The target is a GatB/YqeY domain-containing protein from Actinomycetes. Its binding site is mostly helical, with a hydrophobic patch of isoleucine, tyrosine and leucine among charged and polar side chains.

Target sequence: MTSENSAQASLKEHIRQDLTTAMKSKDKATTSALRMLLAAIQAEETSTGTRTELTDDDVLKVIAREIKKRRESAEIYRDNGRDELADAEQSEVEVFEKYQPQQLDDSELAELVDGVITEVSAAAGEKLSMKHMGQVMKAANAKASGRADGKRISEAVKDRLQG

The starting binder is a 67-residue miniprotein that meets this site with its second and third helices and the loop between them: MDELVDEAKDILRRLVENNDDGNSELRERLKELVIELIAEVRRTDDDEATREMFELVRRISKFLKSR

Predicted starting complex, target first:
């Protein structure tokens, strides 16, 4: 029996363990939120004939998608005077945020974007400009793996391509 | 599901195009549809459908605030 293997539990398994804890502590809000998150992960695992478990990176993408939907819902509920519904959405966001990776600070993001621009420039054989924005954004988002939102990444990329 | 979207679009069209913007019954139904459409977004796996439903809901909200 090796305890080191248990320390490498997947993100999906961590979420499943936290669901069990929430059920045992009778935390109905957390239980409901985590059940919905696991259902979304399972739906992604079975989409278009894929039958393998998602990687941690894939799970992080599902988490980000579910957070984005709830933030947009909360905003609309508040705009319509339904603060109680907005608060419910926001409380689910807070549960899901536990599983997001630690966010890159500005220095770390700058280093990531610089590295991406260097790689894309080398592959293109030319100095990059705004016409390469799509290529650079695709690569930067992939390397960030959810550690910075798209707005932060796009601003960092624009600063480097325009400057 | 598409029935909610179709109903919301029809009510907006009637309120705007038919100069019926003071119709309190239709305006109250739009308020209910905002809530129902957001609940449906949570059940939707398709990113394009999600985006389209949020755009519609924002249109409804803007209309309700303008009047």
């Amino acid at each position: 029996m090796t305890s080191e293997n248990s320390a490498q539990a997947s993100l999906k398994e961590h979420i499943r363990q936290d669901l069990t804890t929430a059920m045992k502590s009778k935390d109905k809000a957390t239980t409901s939120a985590l059940r919905m998150l696991l259902a979304a992960i399972q739906a992604e695992e079975t989409s278009t004939g894929t039958r393998t478990e998602l990687t941690d990176d894939d799970v992080l993408k599902v988490i980000a998608r579910e957070i984005k939907k709830r933030r947009e819902s909360a905003e609309i509920y508040r705009d319509n005077g339904r603060d109680e519904l907005a608060d419910a959405e926001q409380s689910e966001v807070e549960v899901f945020e536990k599983y997001q990776p630690q966010q890159l600070d500005d220095s770390e993001l700058a280093e990531l974007v610089d590295g991406v621009i260097t790689e894309v420039s080398a592959a293109a054989g030319e100095k990059l400009s705004m016409k390469h924005m799509g290529q650079v954004m695709k690569a930067a988002n992939a390397k960030a793996s959810g550690r910075a939102d798209g707005k932060r990444i796009s601003e960092a990329v624009k600063d480097r391509l325009q400057g | 599901m598409d029935e909610l979207v179709d109903e919301a679009k029809d009510i907006l069209r009637r309120l705007v195009e038919n100069n019926d913007d003071g119709n309190s019954e239709l305006r109250e139904r739009l308020k209910e549809l905002v809530i129902e459409l957001i609940a449906e977004v949570r059940r939707t796996d398709d990113d394009e459908a999600t985006r389209e439903m949020f755009e519609l809901v924002r249109r409804i909200s803007k209309f309700l605030k303008s009047r």

Every verdict on binding here, like every structure, is computed rather than measured. Each trial alters the template, meaning the best design so far, and is compared with it. Replaced residues are always the binder's, and the partners they touch are the target's.

What happens with valine in place of Ile11, proline in place of Ile35, alanine in place of Met53 and leucine in place of Phe54? Ile35 rests on the target's Leu85, and Phe54 on Lys69, Glu72 and Ile76. The other two have no stable partner.

Prediction: The variant is far less likely to bind, by the model, and no reliable complex emerges. Proline probably disrupts the second helix, though the other replacements may share the blame.

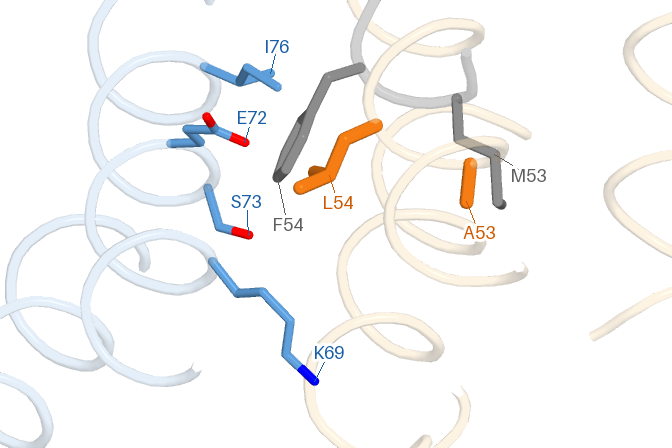
Leucine at binder position 54 and alanine at 53 near target Lys69, Glu72 and Ile76, with old side chains gray, new ones orange and target residues blue. Dashes in these pictures mark polar contacts in a single prediction; only those that persist from model to model count as bonds in the text.

How about tyrosine in place of Ile38, phenylalanine in place of Arg42, tryptophan in place of Thr44 and glutamate in place of Lys65? Ile38 sits against the target's Ser73, Ile76 and Tyr77, and Arg42 forms salt bridges with Glu89 and Glu92. Thr44 makes a backbone hydrogen bond to Lys69, and Lys65 touches Asp79.

Prediction: Predicted affinity decreases sharply, leaving no trustworthy arrangement to inspect. Removing positive charges beside acidic target residues is plausibly costly, as is fitting in three aromatic side chains.

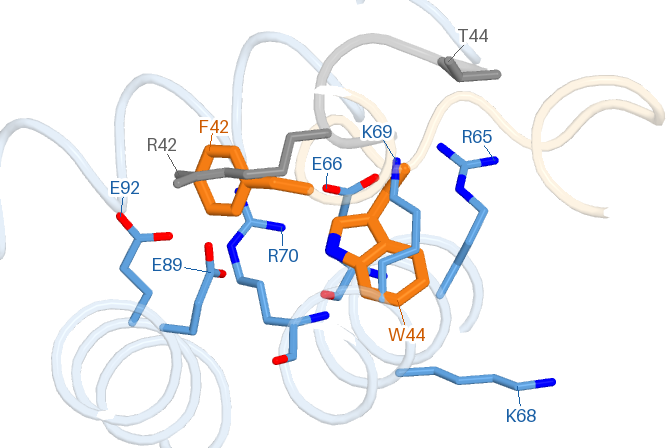
Phenylalanine at 42 and tryptophan at 44, overlaid on the template's pose near target Lys69, Arg70, Glu89 and Glu92.

What follows from isoleucine in place of Thr50 and leucine in place of Phe54? Both old residues lie against the target's Lys69, and the phenylalanine also covers Glu72 and Ile76.

Prediction: This design is predicted to bind more weakly. Ile50 keeps Lys69 and adds the target's Arg65, but Leu54 retains only Glu72. Leucine seems unable to span the surface that the ring covers.

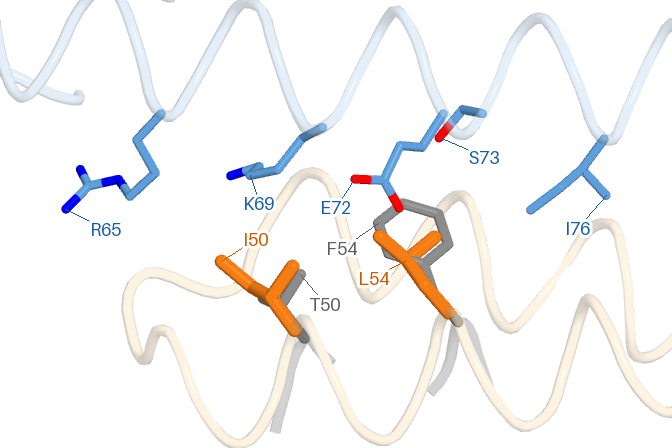
Leucine at 54 and isoleucine at 50, with target Arg65, Lys69, Glu72 and Ile76.

What of asparagine in place of Asp47 and alanine in place of Val57? Asp47 only grazes the target's Arg65, while Val57 leans on Ile76.

Prediction: Predicted affinity is about unchanged, and the template stays. Neither new residue holds a contact, and the binder also loses its packing on the target's Leu85 and its backbone hydrogen bonds to Lys69. The contacts do not explain why this costs so little.

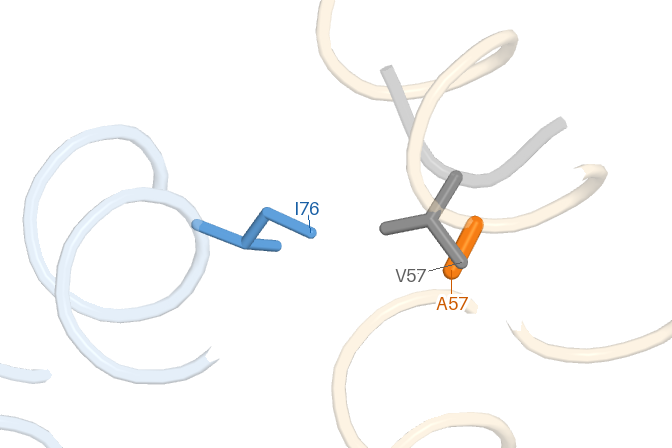
Alanine at 57 beside target Ile76.

Where do we land with valine in place of Ile35, glutamine in place of Ile38, alanine in place of Val41 and valine in place of Ser61? The isoleucines cover the target's hydrophobic patch, Val41 holds Lys69, and Ser61 hydrogen-bonds to Asn80.

Prediction: By the model, this binder is much less likely to bind, and it finds no dependable placement. A polar amide on the patch, smaller neighbors and a missing hydroxyl could all contribute.

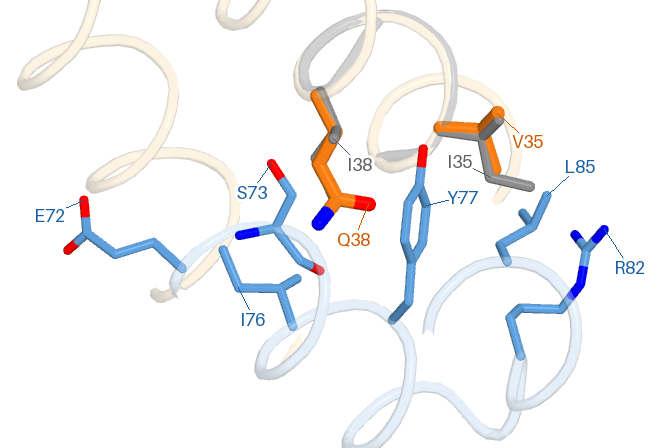
Glutamine at 38 and valine at 35, overlaid on the template's pose near target Ile76, Tyr77 and Leu85.

What comes of leucine in place of Val34, glutamate in place of Val41, leucine in place of Val57 and asparagine in place of Lys65? Val34 brushes the target's Ile76 and Asn80, and the others touch Lys69, Ile76 and Asp79, respectively.

Prediction: The variant is predicted to bind about as well and is not kept. Both leucines meet Ile76, Leu34 also meets Asn80, and Glu41 preserves the Lys69 contacts. Asn65 hydrogen-bonds to Asn80 and the backbone of Asp79. The loss of binder Arg58's salt bridge to Glu75 may offset these gains.

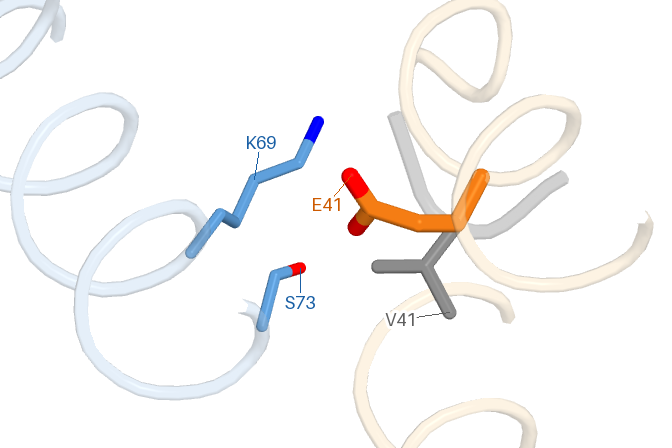
Glutamate at 41 with target Lys69 and Ser73.

And serine in place of Thr44, with leucine in place of Phe54? Thr44 hydrogen-bonds through its backbone to the target's Lys69, which Phe54 touches along with Glu72 and Ile76.

Prediction: The pair is predicted to bind far worse, with no convincing complex. Leucine at 54 is again a suspect, but its effect cannot be separated from the serine's.

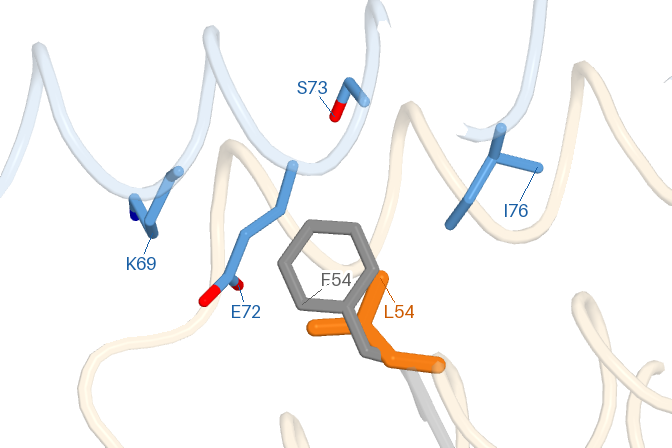
Leucine at 54 facing target Lys69, Glu72, Ser73 and Ile76.

What would you expect from methionine in place of both Ile38 and Phe54, and leucine in place of both Asp47 and Arg58? Ile38, Phe54 and Arg58 surround the target's Ile76, Arg58 also pairs with Glu72 and Glu75, and Asp47 skims Arg65.

Prediction: Predicted affinity decreases steeply, and the binder's position becomes uncertain. Leucine cannot form salt bridges, and flexible methionines may fit less snugly than the residues they replace.

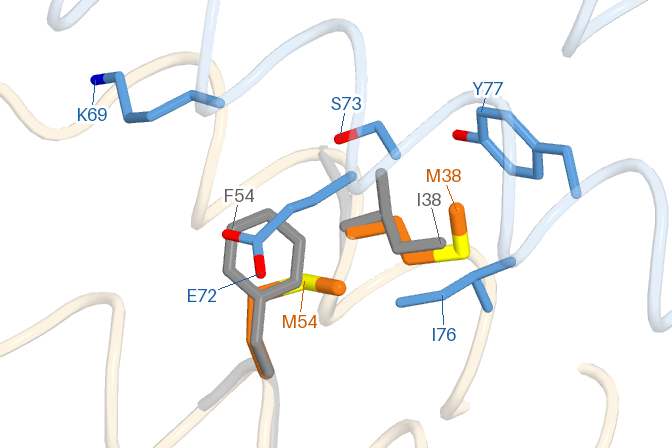
Methionines at 38 and 54, overlaid on the template's pose near target Lys69, Glu72, Ile76 and Tyr77.

How does the binder fare with asparagine in place of Asp45 and threonine in place of Ser61? Asp45, in the loop, hardly reaches the target's Ala43. Ser61, on the third helix, hydrogen-bonds to Asn80.

Prediction: It is predicted to bind more tightly and becomes the template. Asn45 hydrogen-bonds to the target's Arg65, while Thr61 keeps the Asn80 bond and settles against Asp79 and Asn80. Threonine adds a methyl group without giving up the hydroxyl, which may help, but either replacement could account for the gain.

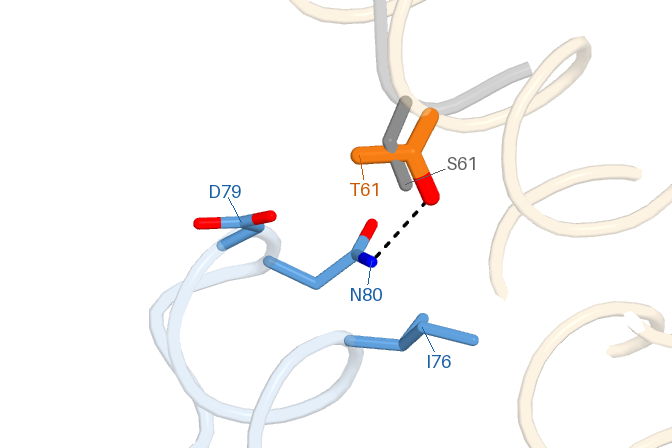
Threonine at 61 with target Ile76, Asp79 and Asn80.

What about glutamine in place of Thr50 and valine in place of Phe54? Both old side chains contact the target's Lys69, with the ring extending to Glu72 and Ile76.

Prediction: The model makes this variant far less likely to bind and cannot place it reliably. Short, branched valine probably leaves much of the ring's space empty, though glutamine may also matter.

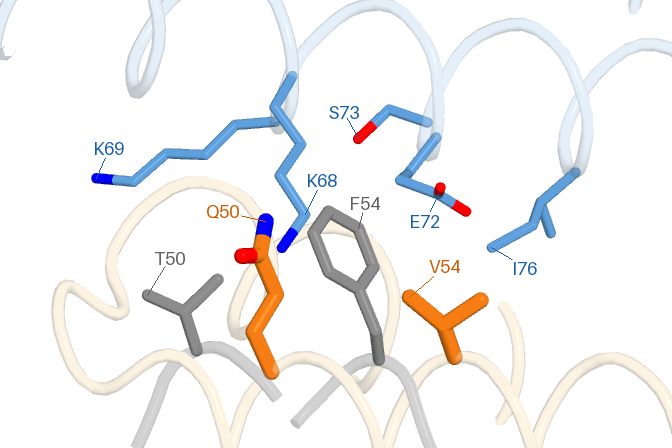
Valine at 54 and glutamine at 50 near target Lys69, Glu72 and Ile76.

What results from arginine in place of Lys9, isoleucine in place of Val34, serine in place of Thr44 and isoleucine in place of Thr50? Lys9 has no regular partner, Val34 grazes the target's Ile76 and Asn80, and both threonines engage Lys69.

Prediction: Predicted affinity increases, and all four replacements enter the template. Ser44 and Ile50 maintain the Lys69 contacts, and the binder's Arg42 gains a backbone hydrogen bond to that lysine. Arg9 stays clear of the target, and Ile34 touches it only lightly. A better fit around Lys69 is a plausible reason. Notice that Ser44 and Ile50 each appear in an earlier losing trial, both times alongside leucine at 54.

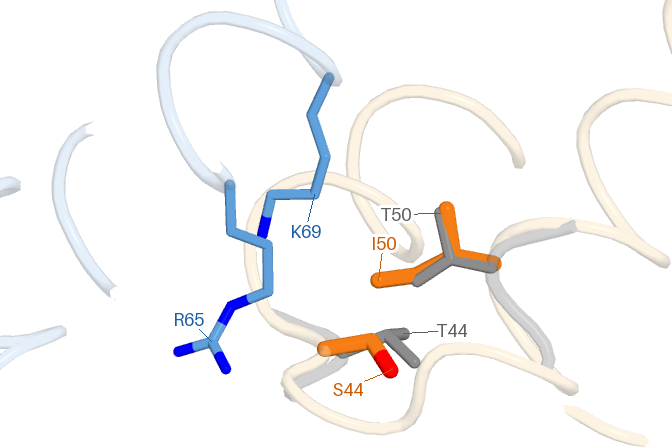
Serine at 44 and isoleucine at 50 with target Arg65 and Lys69.

On this template, what is the effect of valine in place of Ile35 and leucine in place of Phe54? Ile35 still meets the target's Leu85, and Phe54 spans Lys69, Glu72 and Ile76.

Prediction: Predicted affinity holds roughly level, and neither replacement is kept. Val35 only brushes Tyr77, Arg82 and Leu85, and Leu54 touches just Glu72. The thinner contacts do not explain this tolerance, which suggests that the cost of losing the ring depends on the rest of the binder.

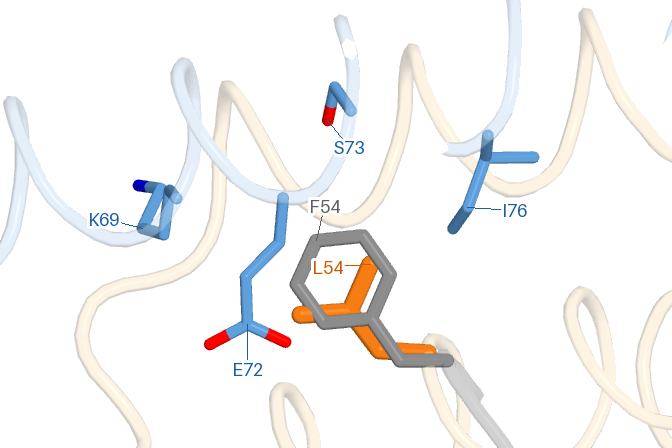
Leucine at 54 beside target Lys69, Glu72 and Ile76.

What happens with tryptophan in place of Ile35, glutamine in place of both Val41 and Arg43, and tyrosine in place of Arg58? Ile35 touches the target's Leu85, Val41 holds Lys69, Arg43 skims that lysine, and Arg58 bridges to Glu72 and Glu75 while resting on Ile76.

Prediction: The design is predicted to bind much more weakly. Trp35 lies on Tyr77, Asn80 and Arg82, Gln41 adds a hydrogen bond to Ser73, and Tyr58 keeps only Ile76. Elsewhere, binder Thr61 loses Asn80 and binder Ile38 loses Ser73. The missing salt bridges and crowding by tryptophan may outweigh the new contacts.

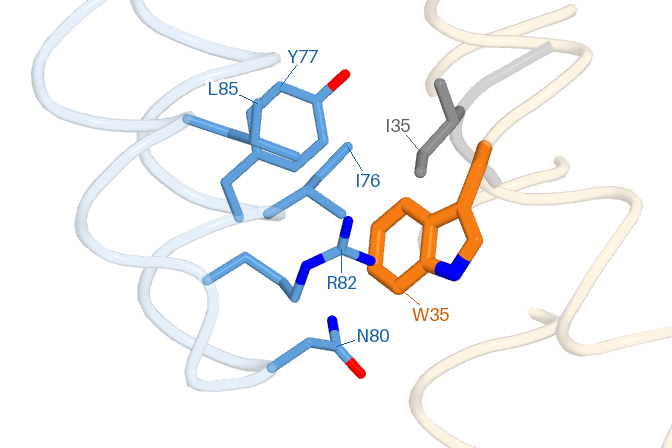
Tryptophan at 35 among target Tyr77, Asn80, Arg82 and Leu85.

How about leucine in place of Ile38 and serine in place of Thr61? Ile38 contacts the target's Ser73, Ile76 and Tyr77, and Thr61 contacts Asp79 and Asn80.

Prediction: This variant is predicted to bind about equally well, so the template stands. Leu38 keeps the same partners, and Ser61 keeps the Asn80 hydrogen bond without the packing. Threonine's methyl group may therefore matter little, unless leucine compensates.

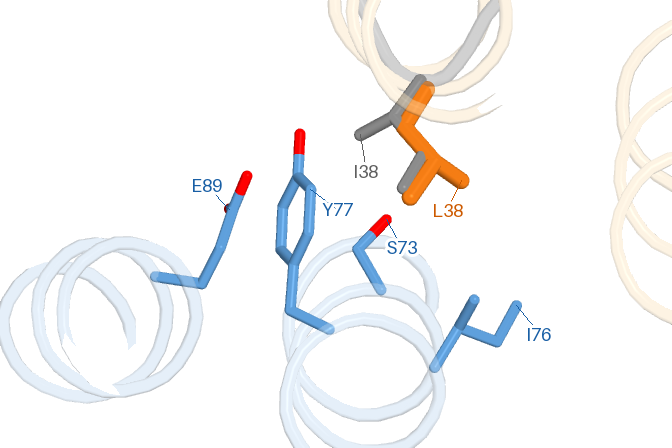
Leucine at 38 with target Ser73, Ile76 and Tyr77.

What does glutamate do in place of both Ile34 and Ile50? Ile34 lightly touches the target's Ile76, Tyr77 and Asn80, and Ile50 lies along Lys69.

Prediction: There is a large decrease in predicted affinity, and no credible complex forms. A nearby lysine does not guarantee a useful salt bridge. Partly burying a charge at either position may cost more than it returns.

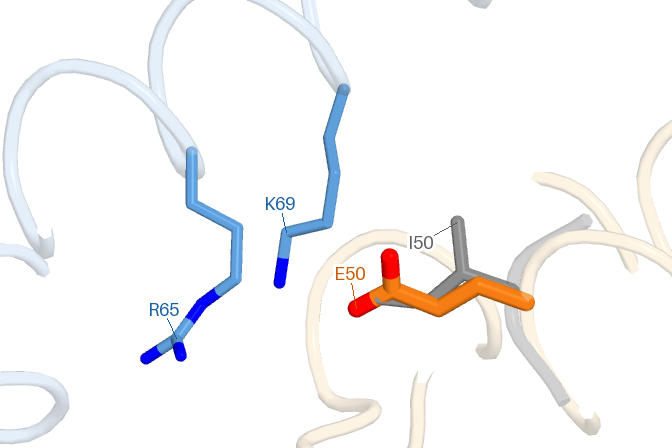
Glutamate at 50, overlaid on the template's pose near target Arg65 and Lys69.

What follows from glutamine in place of Val41, tyrosine in place of Ser44, serine in place of Phe54 and histidine in place of Thr61? The first three old residues all engage the target's Lys69, while Thr61 meets Asp79 and Asn80.

Prediction: The binder is predicted to bind far worse, and it shifts on the target. Positions 41, 44 and 54 lose their contacts, and binder Arg42 and Ile50 release Lys69. His61 touches Ile76 and hydrogen-bonds to Asp79, while binder Ile34 and Ile35 gain packing on the patch. These gains apparently cannot replace the grip around Lys69.

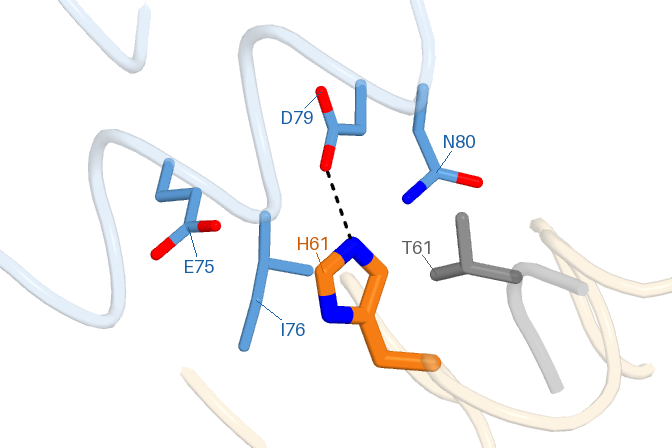
Histidine at 61 near target Ile76, Asp79 and Asn80.

The best design overall comes from the eleventh trial. It carries Arg9, Ile34, Ser44, Asn45, Ile50 and Thr61, has a confidently modelled interface, and is predicted to bind far better than the start.

Final sequence: MDELVDEARDILRRLVENNDDGNSELRERLKELIIELIAEVRRSNDDEAIREMFELVRRITKFLKSR

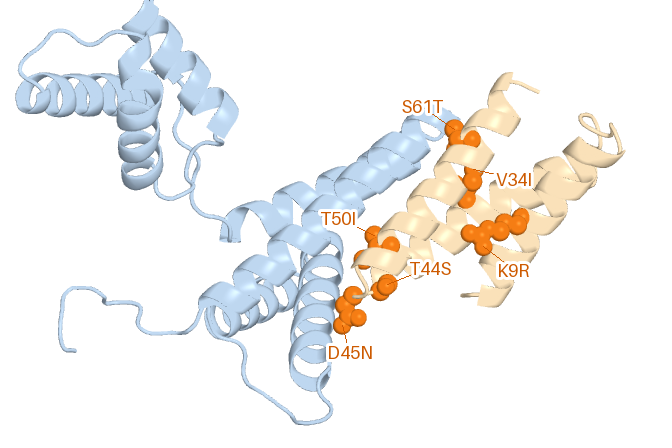
The final complex, with the target pale blue, the binder pale orange and side chains that differ from the start as orange spheres.

So what does this target want? The predictions favor hydrophobic cover for its Ile76, Tyr77 and Leu85, with isoleucine or leucine at binder position 38 and a modest aliphatic residue at 35. Phenylalanine is the safest choice at 54, where leucine is tolerated in only one setting, while 57 is more forgiving.

They also favor enclosing the target's Lys69 with backbone hydrogen bonds from binder positions 41, 42 and 44, a small residue at 44, and packing from 50 and 54. Arginines at 42 and 58 suit the target's glutamates, and a small hydroxyl side chain at 61 suits its Asn80. Asparagine at 45 accompanies a gain, although its hydrogen bond is not among the final contacts.

The predictions disfavor designs that put proline in the second helix, bring glutamate to 34 and 50 together, trade away the salt-bridging arginines or crowd the interface with new aromatics. Each of these lessons is inferred from replacements made in combination.